# Side-chain replacements in a nanobody against a carrier domain-containing protein

The target is a carrier domain-containing protein from Rhodanobacteraceae.

Target sequence: MTEPQSIDAIRDQVFAIIAKQAKIDVATIRNDSTLKDLGVASLDAIEVIFDIEEHFDIHFPDQGTNFDTDTVQHLIDAVVAAQAAGGEGGAQ

Starting nanobody, numbered sequentially along the chain: QLQLVESGGGLVQAGGSMRLSCAASGSYDFTYSGWHRQAPGKQRELVAAIYGEAIGYDDSVKGRFTISRDNTKNTVYLQMNSLKVEDTAVYYCARSARDLEPRRYWGQGTQVTVSS

Backbone model:
């Protein structure tokens, strides 16, 4: 079974976006890190979310998101979910 | 095409208050709204942003600036209190919505000058 450009590729790209915005070494980021643990202030967290949306051409839900307490893994999962639900829904 | 029109800038004494507005030319499902500023000779910096219900501020403006929006008027605001000379800059509105290209639109900027 092949899983092309999937979770690992999304993770690497999310890590790169976070590292760029937070001006930190990408090697310090883990799936279970929170943006708060990485020292990302609330304003920078909003920019991270927007950069992720722009990069993957998705939209996250407007409500219920808590960027201060969400892990990087939660962001990765949200990207996967948004791609499945967004502009490329499984038309049949 | 979306146009963002900033207003409310001008000259104000240090310690004073000013409210900036950024009105959109159309009705969109805006997900991101932010205010940036650029002082002479400096890089543009983000000072406040809204994403969904999340709001963030740069440390230099926390407690003094408040970003808000009125979705019925397609407008985002920046209330600036206790202004300092260091707040002098051109302030730019940036907004994004799901179906817009480019994803982030910018206003033309409004000058805020704080005199001591």
């Amino acid at each position: 079974m092949t899983e092309p450009q999937s979770i690992d590729a999304i993770r690497d790209q999310v890590f790169a976006i976070i590292a760029k915005q937070a001006k930190i070494d990408v090697a310090t980021i883990r799936n279970d890190s929170t943006l708060k643990d990485l020292g990302v202030a609330s304003l920078d967290a909003i920019e991270v979310i927007f950069d992720i949306e722009e990069h993957f051409d998705i939209h996250f839900p407007d409500q219920g998101t808590n960027f201060d307490t969400d892990t990087v893994q939660h962001l990765i999962d949200a990207v996967v979910a948004a791609q499945a639900a967004g502009g490329e829904g499984g038309a049949q | 095409q979306l146009q963002l029109v900033e207003s409310g800038g001008g000259l104000v004494q240090a310690g004073g208050s000013m409210r900036l507005s950024c009105a959109a030319s159309g009705s969109y499902d805006f997900t991101y709204s932010g205010w940036h500023r650029q002082a002479p000779g400096k890089q543009r910096e983000l000072v406040a942003a809204i994403y969904g219900e999340a709001i963030g501020y740069d440390d230099s403006v926390k407690g003094r600036f408040t970003i808000s929006r009125d979705n019925t008027k397609n407008t985002v605001y920046l209330q600036m209190n206790s202004l300092k000379v260091e707040d002098t800059a051109v302030y730019y509105c940036a907004r994004s919505a799901r179906d817009l290209e480019p994803r982030r639109y910018w206003g033309q900027g409004t000058q805020v000058t704080v005199s001591s």

Every structure and outcome here is a computed prediction rather than a measurement.

1. The first mutant is Gly56→Gln/Ser96→Leu. In the binder, Gly56 of CDR2 grazes target Ser42, Leu43 and Ile46, and Ser96 of CDR3 rests on target Phe50. With these replacements, predicted binding stays about the same, so the starting design is kept. The pose shifts: Gln56 hydrogen-bonds to target Asn66, and Leu96 lies against target Leu43, Ile46, Glu47 and Phe50. Binder Leu46 loses its hold on target Leu43 and Glu47, which may offset the gains.

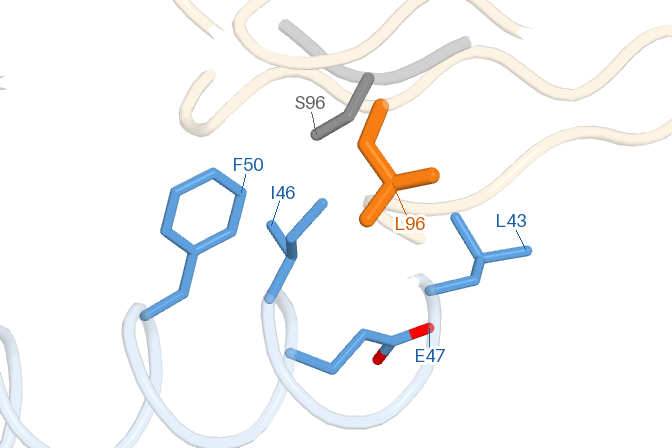
Ser96→Leu near target Leu43, Ile46, Glu47 and Phe50, with the old binder laid onto the new pose, the old side chain gray, the new one orange and target residues blue. The close-ups each come from a single predicted structure, whose polar contacts are dashed; only those that persist from model to model count as bonds in the text.

2. Tyr32→Phe/Ala49→Lys changes a CDR1 tyrosine that touches target Ile46 and Phe50 and hydrogen-bonds to Glu47, and a CDR2 alanine just within reach of target Leu43 and Ile46. Carrying both, the binder is predicted to bind worse than the starting design. No reliable pose emerges. The lost hydroxyl or a long, charged side chain beside hydrophobic residues could be responsible.

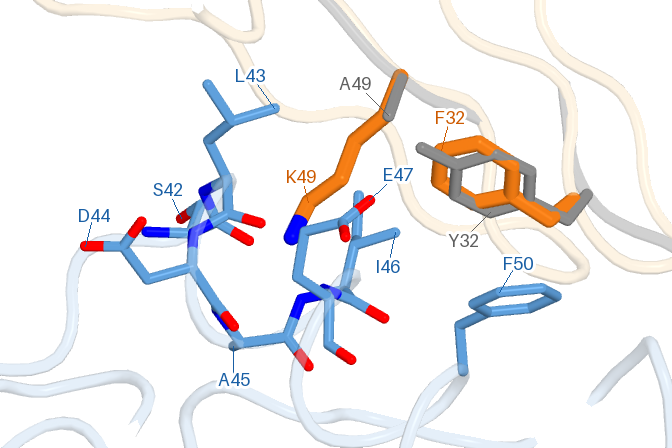
Tyr32→Phe/Ala49→Lys laid onto the earlier pose, near target Leu43, Ile46, Glu47 and Phe50.

3. Next comes Tyr51→Glu/Arg103→Tyr. Tyr51 in CDR2 lies against target Ile46, Ile49, Glu53 and Phe67, hydrogen-bonding to Glu53. Arg103 in CDR3 touches target Glu54, forms a salt bridge with Asp57, and hydrogen-bonds to His59 and the Ile58 backbone. The mutant is expected to attach about as firmly as the starting design, which stays. Glu51 touches target Ile49 but sits near the like-charged Glu53, while Tyr103 retains only target Glu54. A new salt bridge from binder Arg104 to target Asp51 may compensate.

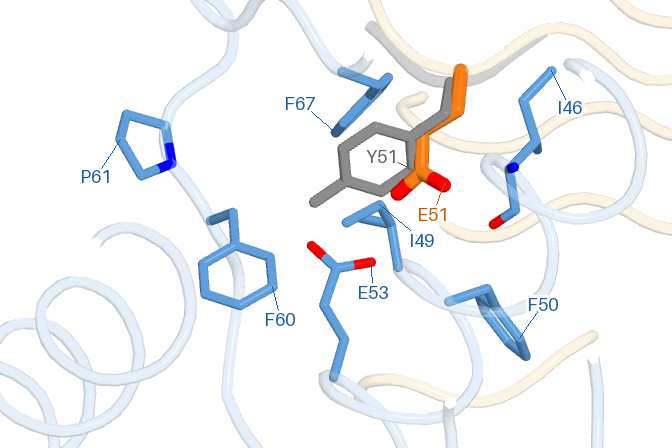
Tyr51→Glu near target Ile46, Ile49, Glu53 and Phe67.

4. Gly56→Leu/Arg98→Ser alters the glycine near target Ser42, Leu43 and Ile46, and a CDR3 arginine that leans on target His59 and bonds to it through the backbone. In the model, this form performs on a par with the starting design and is not kept. Leu56 settles against the glycine's neighbours, but Ser98 hardly reaches target His59, and the shifted pose separates binder Tyr51 from target Glu53. Gains and losses plausibly cancel.

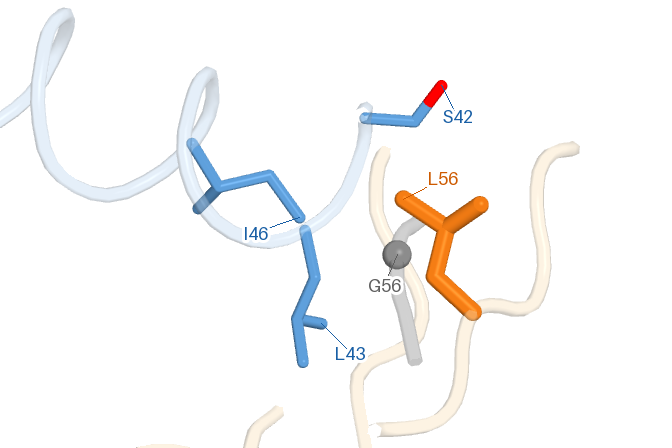
Gly56→Leu beside target Ser42, Leu43 and Ile46.

5. Arg103→Trp removes the arginine that engages target Glu54, Asp57, Ile58 and His59. Predicted affinity stands below that of the starting design, and the binder cannot be placed with confidence. Since tyrosine is tolerated here in mutant 3, the bulk of tryptophan is a likelier cause than lost charge alone.

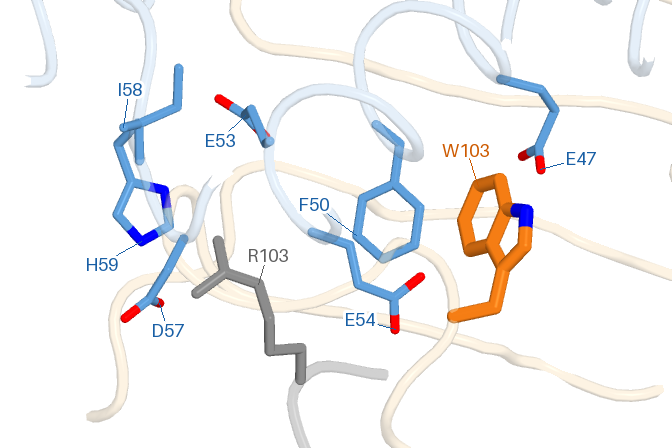
Arg103→Trp laid onto the earlier pose, near target Glu54, Asp57, Ile58 and His59.

6. Tyr51→Gln/Gly56→Tyr replaces the ring spanning target Ile46, Ile49, Glu53 and Phe67, along with the glycine near target Ser42. The pair moves computed binding essentially nowhere, so the starting design remains. In a shifted pose, Gln51 only brushes the target, while Tyr56 rests on target Ser42 and Ile46. The new ring may make up for the old one.

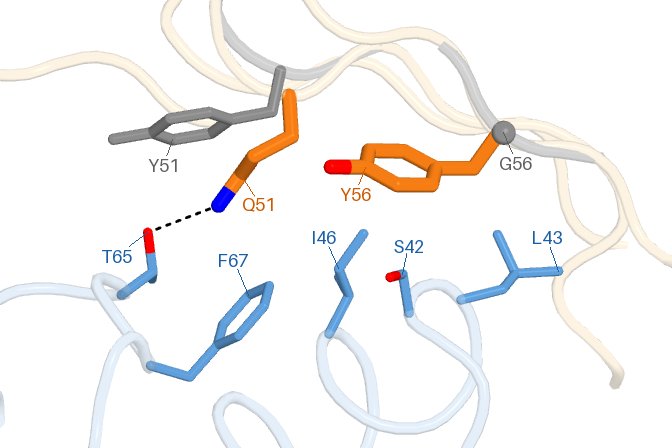
Tyr51→Gln/Gly56→Tyr near target Ser42, Leu43, Ile46 and Phe67, with the old binder laid onto the new pose.

7. Gly52→Arg/Arg103→Tyr changes a CDR2 glycine that skims target Asp62, and the arginine paired with target Asp57. When both are applied, contact with the target is predicted to strengthen, making this the best design so far. Arg52 hydrogen-bonds to the backbone of target Phe60, Pro61 and Asp62, and Tyr103 touches target Glu54. Binder Leu100 gains a backbone hydrogen bond to target His59, and binder Pro102 meets target Asp57 and Ile58. Arginine suits exposed backbone carbonyls, a plausible source of the gain, although it is not tested alone.

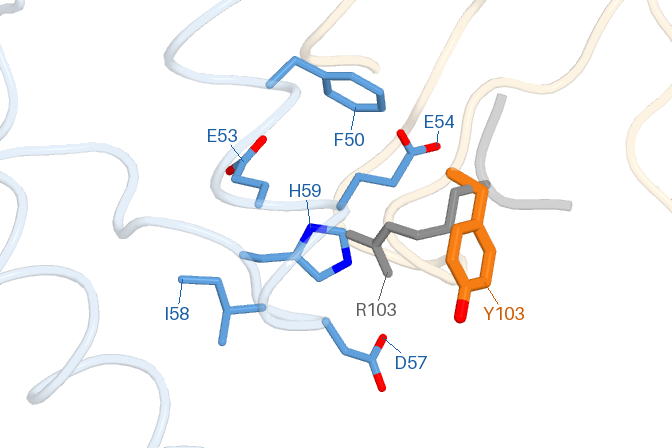
Arg103→Tyr near target Glu54, Asp57, Ile58 and His59.

8. On this new background, Ala49→Met/Arg52→Leu replaces an alanine now resting on target Ile46 and the arginine bonded to the target's Phe60–Asp62 loop. The binder is predicted to bind far worse than the best design so far, and has no dependable pose. A leucine side chain cannot donate hydrogen bonds, and methionine may crowd target Ile46; either could matter.

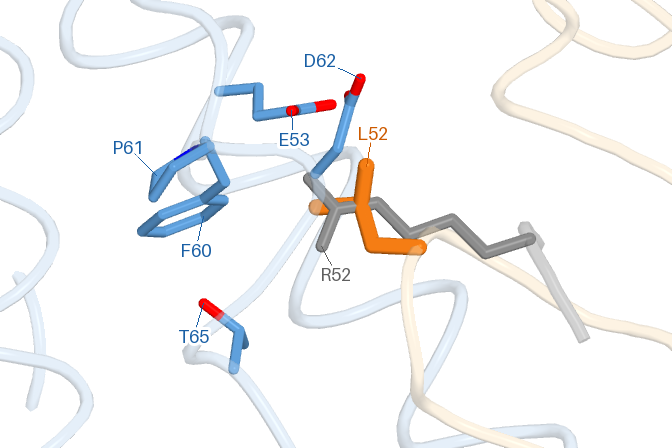
Arg52→Leu near target Phe60, Pro61 and Asp62.

9. Tyr51→His/Leu100→Asn alters the tyrosine bonded to target Glu53 and the CDR3 leucine whose backbone bonds to target His59. The mutant is expected to attach about as firmly as the best design so far and is not adopted. His51 keeps target Ile46 and Ile49, and Asn100 keeps the backbone bond, which needs no particular side chain. New contacts from binder Pro102 to target Glu53 and Glu54 may balance the smaller ring.

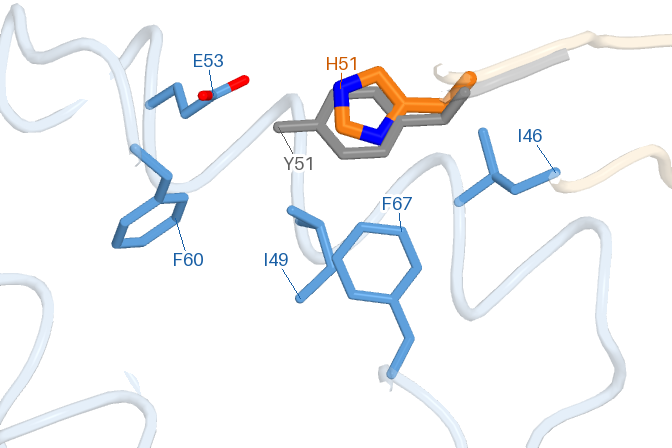
Tyr51→His near target Ile46, Ile49, Glu53 and Phe67.

10. Arg52→Tyr/Glu101→Tyr replaces the arginine on the target's Phe60–Asp62 backbone and a CDR3 glutamate near the like-charged target Asp57. In the model, this form performs far worse than the best design so far. Without a trustworthy pose the cause is uncertain, but losing the arginine's hydrogen bonds would fit mutant 8 too.

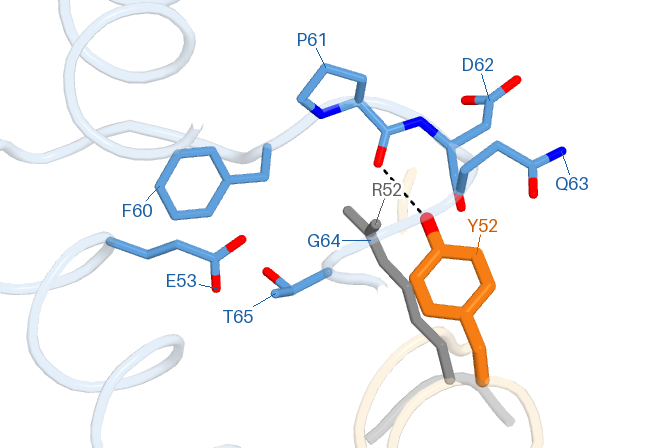
Arg52→Tyr near target Glu53, Phe60, Pro61 and Asp62.

11. Tyr32→Met/Arg52→His changes the tyrosine bonded to target Glu47 and the same loop-binding arginine. Computed affinity stands below that of the best design so far. Met32 still touches target Ile46 and Phe50 but loses the hydrogen bond, and His52 bonds only to the backbone of target Pro61. Binder Arg98 and Leu100 also lose their backbone bonds to target His59. This thinner polar network probably explains the decline.

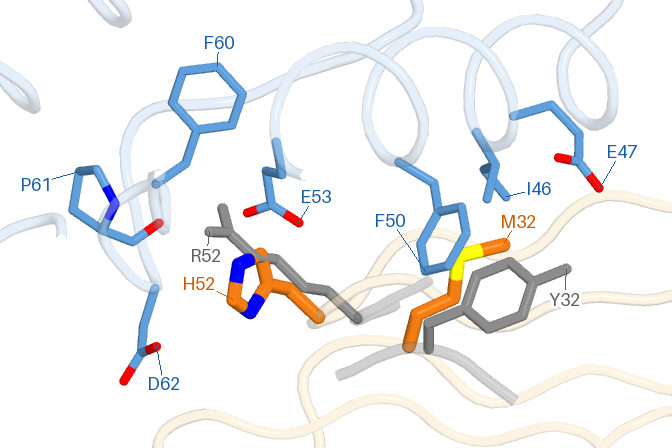
Tyr32→Met/Arg52→His near target Ile46, Glu47, Phe50, Phe60, Pro61 and Asp62.

12. Tyr51→Phe removes just the hydroxyl that bonds to target Glu53. It pushes predicted binding downward from the best design so far. Phe51 still lies against target Ile46, Ile49 and Glu53, but loses that bond and the contact with target Phe67. The hydroxyl thus seems useful; mutants 3, 6 and 9 lose it without a net penalty, perhaps because their other changes compensate.

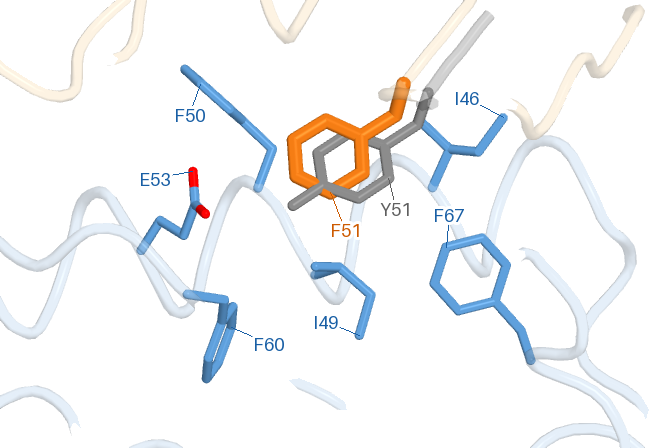
Tyr51→Phe near target Ile46, Ile49, Glu53 and Phe67.

13. Ala97→Gln enlarges a CDR3 residue that scarcely reaches target His59. When it is applied, modelled binding weakens greatly relative to the best design so far. There is no reliable pose, so contacts cannot explain the result. The loop may need a small residue here to hold its shape.

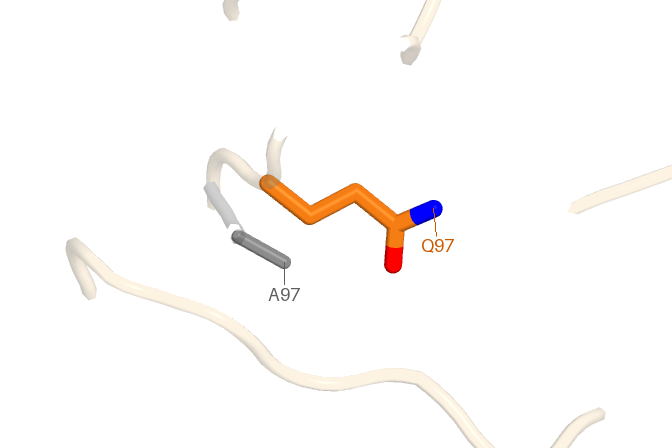
Ala97→Gln, with no target residue close enough to draw.

14. Ala54→Met/Tyr103→Arg changes a CDR2 alanine resting on target Ile46 and reverts the tyrosine touching target Glu54. Carrying both, the binder is predicted to bind better than the best design so far, and takes its place. Met54 reaches target Ile49 as well as Ile46, whereas Arg103 only grazes target Phe50 and Glu54 without regaining its salt bridge. Fuller hydrophobic packing is a likely reason, though neither replacement is isolated.

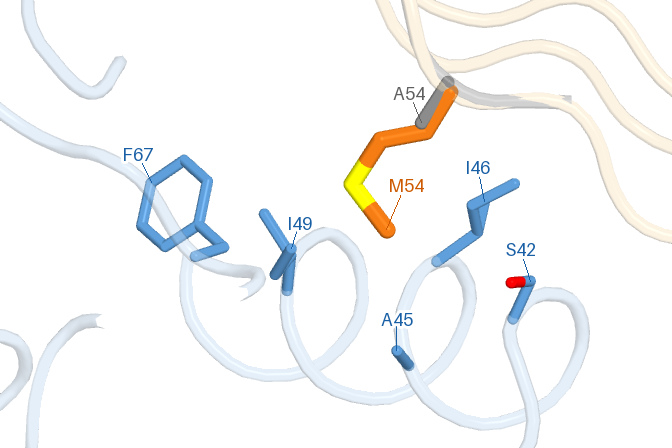
Ala54→Met near target Ile46, Ile49 and Phe67.

15. Arg104→Lys alters a CDR3 arginine that lies on target Phe50 and forms salt bridges with Glu47, Asp51 and Glu54. The mutant is expected to attach far less firmly than the best design so far. Lys104 keeps the aromatic contact but none of the bridges, and binder Arg98 and Leu100 lose their backbone bonds to target His59. Charge alone appears insufficient: arginine's broad guanidinium group can span carboxylates in a way that lysine's amine cannot.

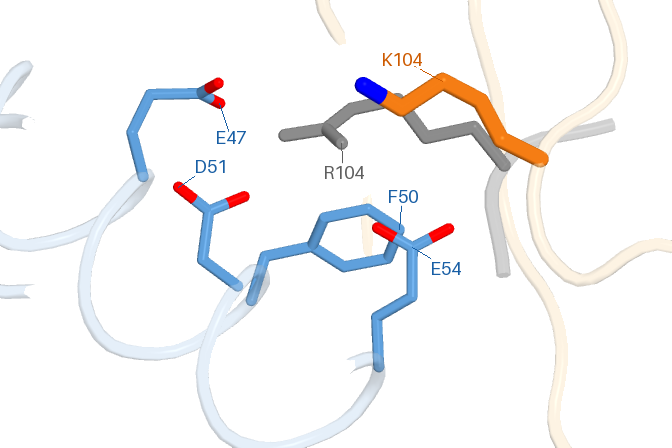
Arg104→Lys near target Glu47, Phe50, Asp51 and Glu54.

16. Tyr32→Trp/Arg104→Lys repeats that replacement and enlarges the ring touching target Ile46, Glu47 and Phe50. In the model, this form performs worse than the best design so far. Trp32 keeps target Phe50 and the bond to Glu47 but leaves Ile46, and Lys104 again lacks salt bridges. The drop is smaller than with lysine alone, possibly because binder Arg103 now pairs with target Asp57.

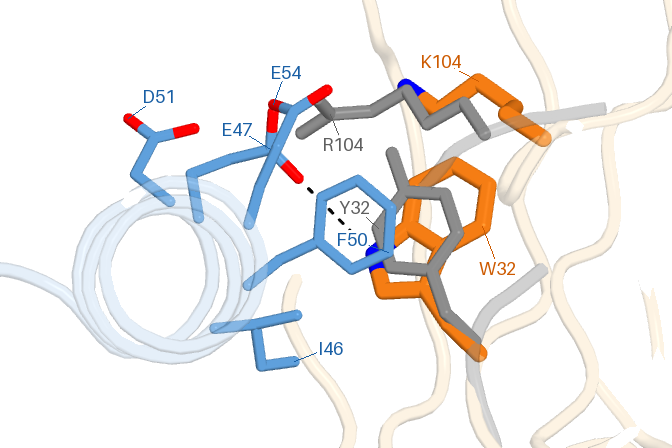
Tyr32→Trp/Arg104→Lys near target Ile46, Glu47, Phe50, Asp51 and Glu54.

17. Glu101→Lys reverses the charge of a CDR3 residue that now only brushes target His59. Predicted affinity stands above that of the best design so far, and the replacement is carried forward. Lys101 makes equally little contact, although binder Arg52 gains packing against target Phe60. Direct contacts explain little here; a positive charge probably suits the acidic target surface at longer range.

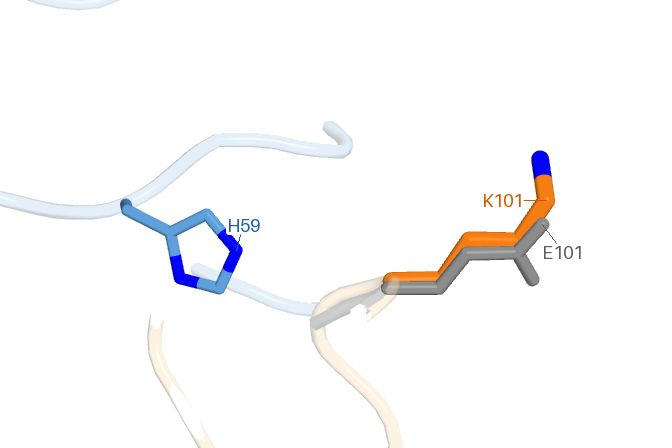
Glu101→Lys beside target His59.

18. Leu100→His/Pro102→Leu replaces the leucine whose backbone bonds to target His59 and a CDR3 proline nestled against target Glu53, Asp57, Ile58 and His59. The pair pushes predicted binding sharply downward from the best design so far. His100 makes no stable contact, and Leu102 retains only target Glu53 and His59. Binder Arg98 loses its backbone bond to target His59, and binder Arg104 its bridge to target Glu54. Proline's rigidity may organize the loop, but either replacement could contribute.

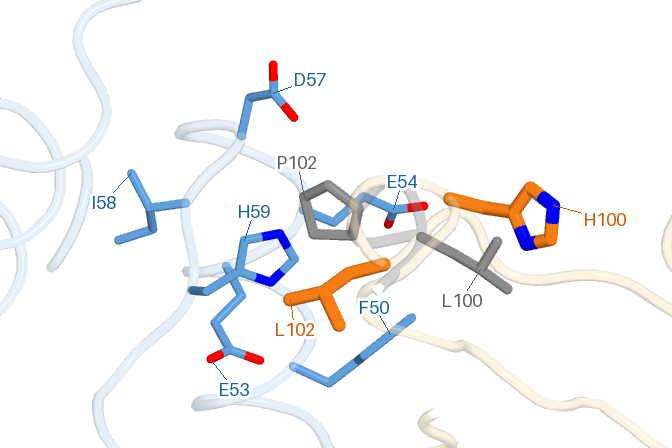
Leu100→His/Pro102→Leu near target Glu53, Asp57, Ile58 and His59.

The best design overall is mutant 17, carrying Gly52→Arg/Ala54→Met/Glu101→Lys, with position 103 back to its original arginine. It is predicted to bind far better than the starting design, and its interface is modelled with moderate confidence.

Final sequence: QLQLVESGGGLVQAGGSMRLSCAASGSYDFTYSGWHRQAPGKQRELVAAIYREMIGYDDSVKGRFTISRDNTKNTVYLQMNSLKVEDTAVYYCARSARDLKPRRYWGQGTQVTVSS

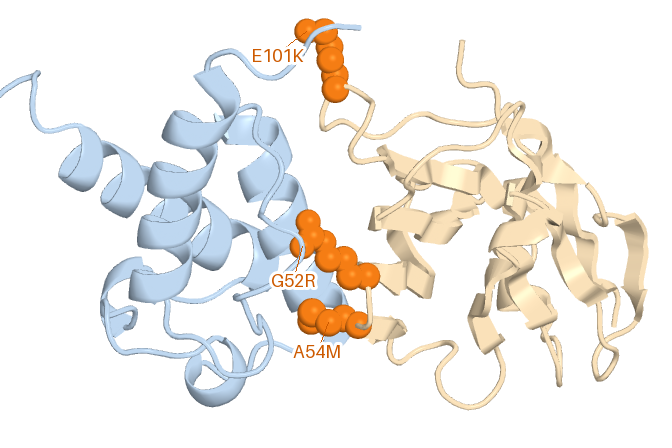
The whole final complex, with the target pale blue, the binder pale orange and side chains that differ from the start as orange spheres.

Against this target, the predictions favor a binder that covers the hydrophobic patch of Ile46, Ile49, Phe50 and Phe67 while complementing the nearby acids. On the binder, that means a hydrophobic side chain such as methionine at 54, and tyrosines at 32 and 51, which combine packing with hydrogen bonds to target Glu47 and Glu53. They favor arginine at 104 for target Glu47, Asp51 and Glu54, arginine at 52 for the backbone of target Phe60 and Pro61, and lysine over glutamate at 101. Binder Arg98, Leu100 and Pro102 hold CDR3 against the target around His59, whereas the larger side chains tried at binder position 56 come with no net gain.

The predictions disfavor lysine at 104, tryptophan at 103, phenylalanine at 51 and glutamine in place of the small Ala97. On evidence from paired replacements only, they also argue against giving up the binder's Arg52, enlarging its Ala49 or disturbing its Pro102.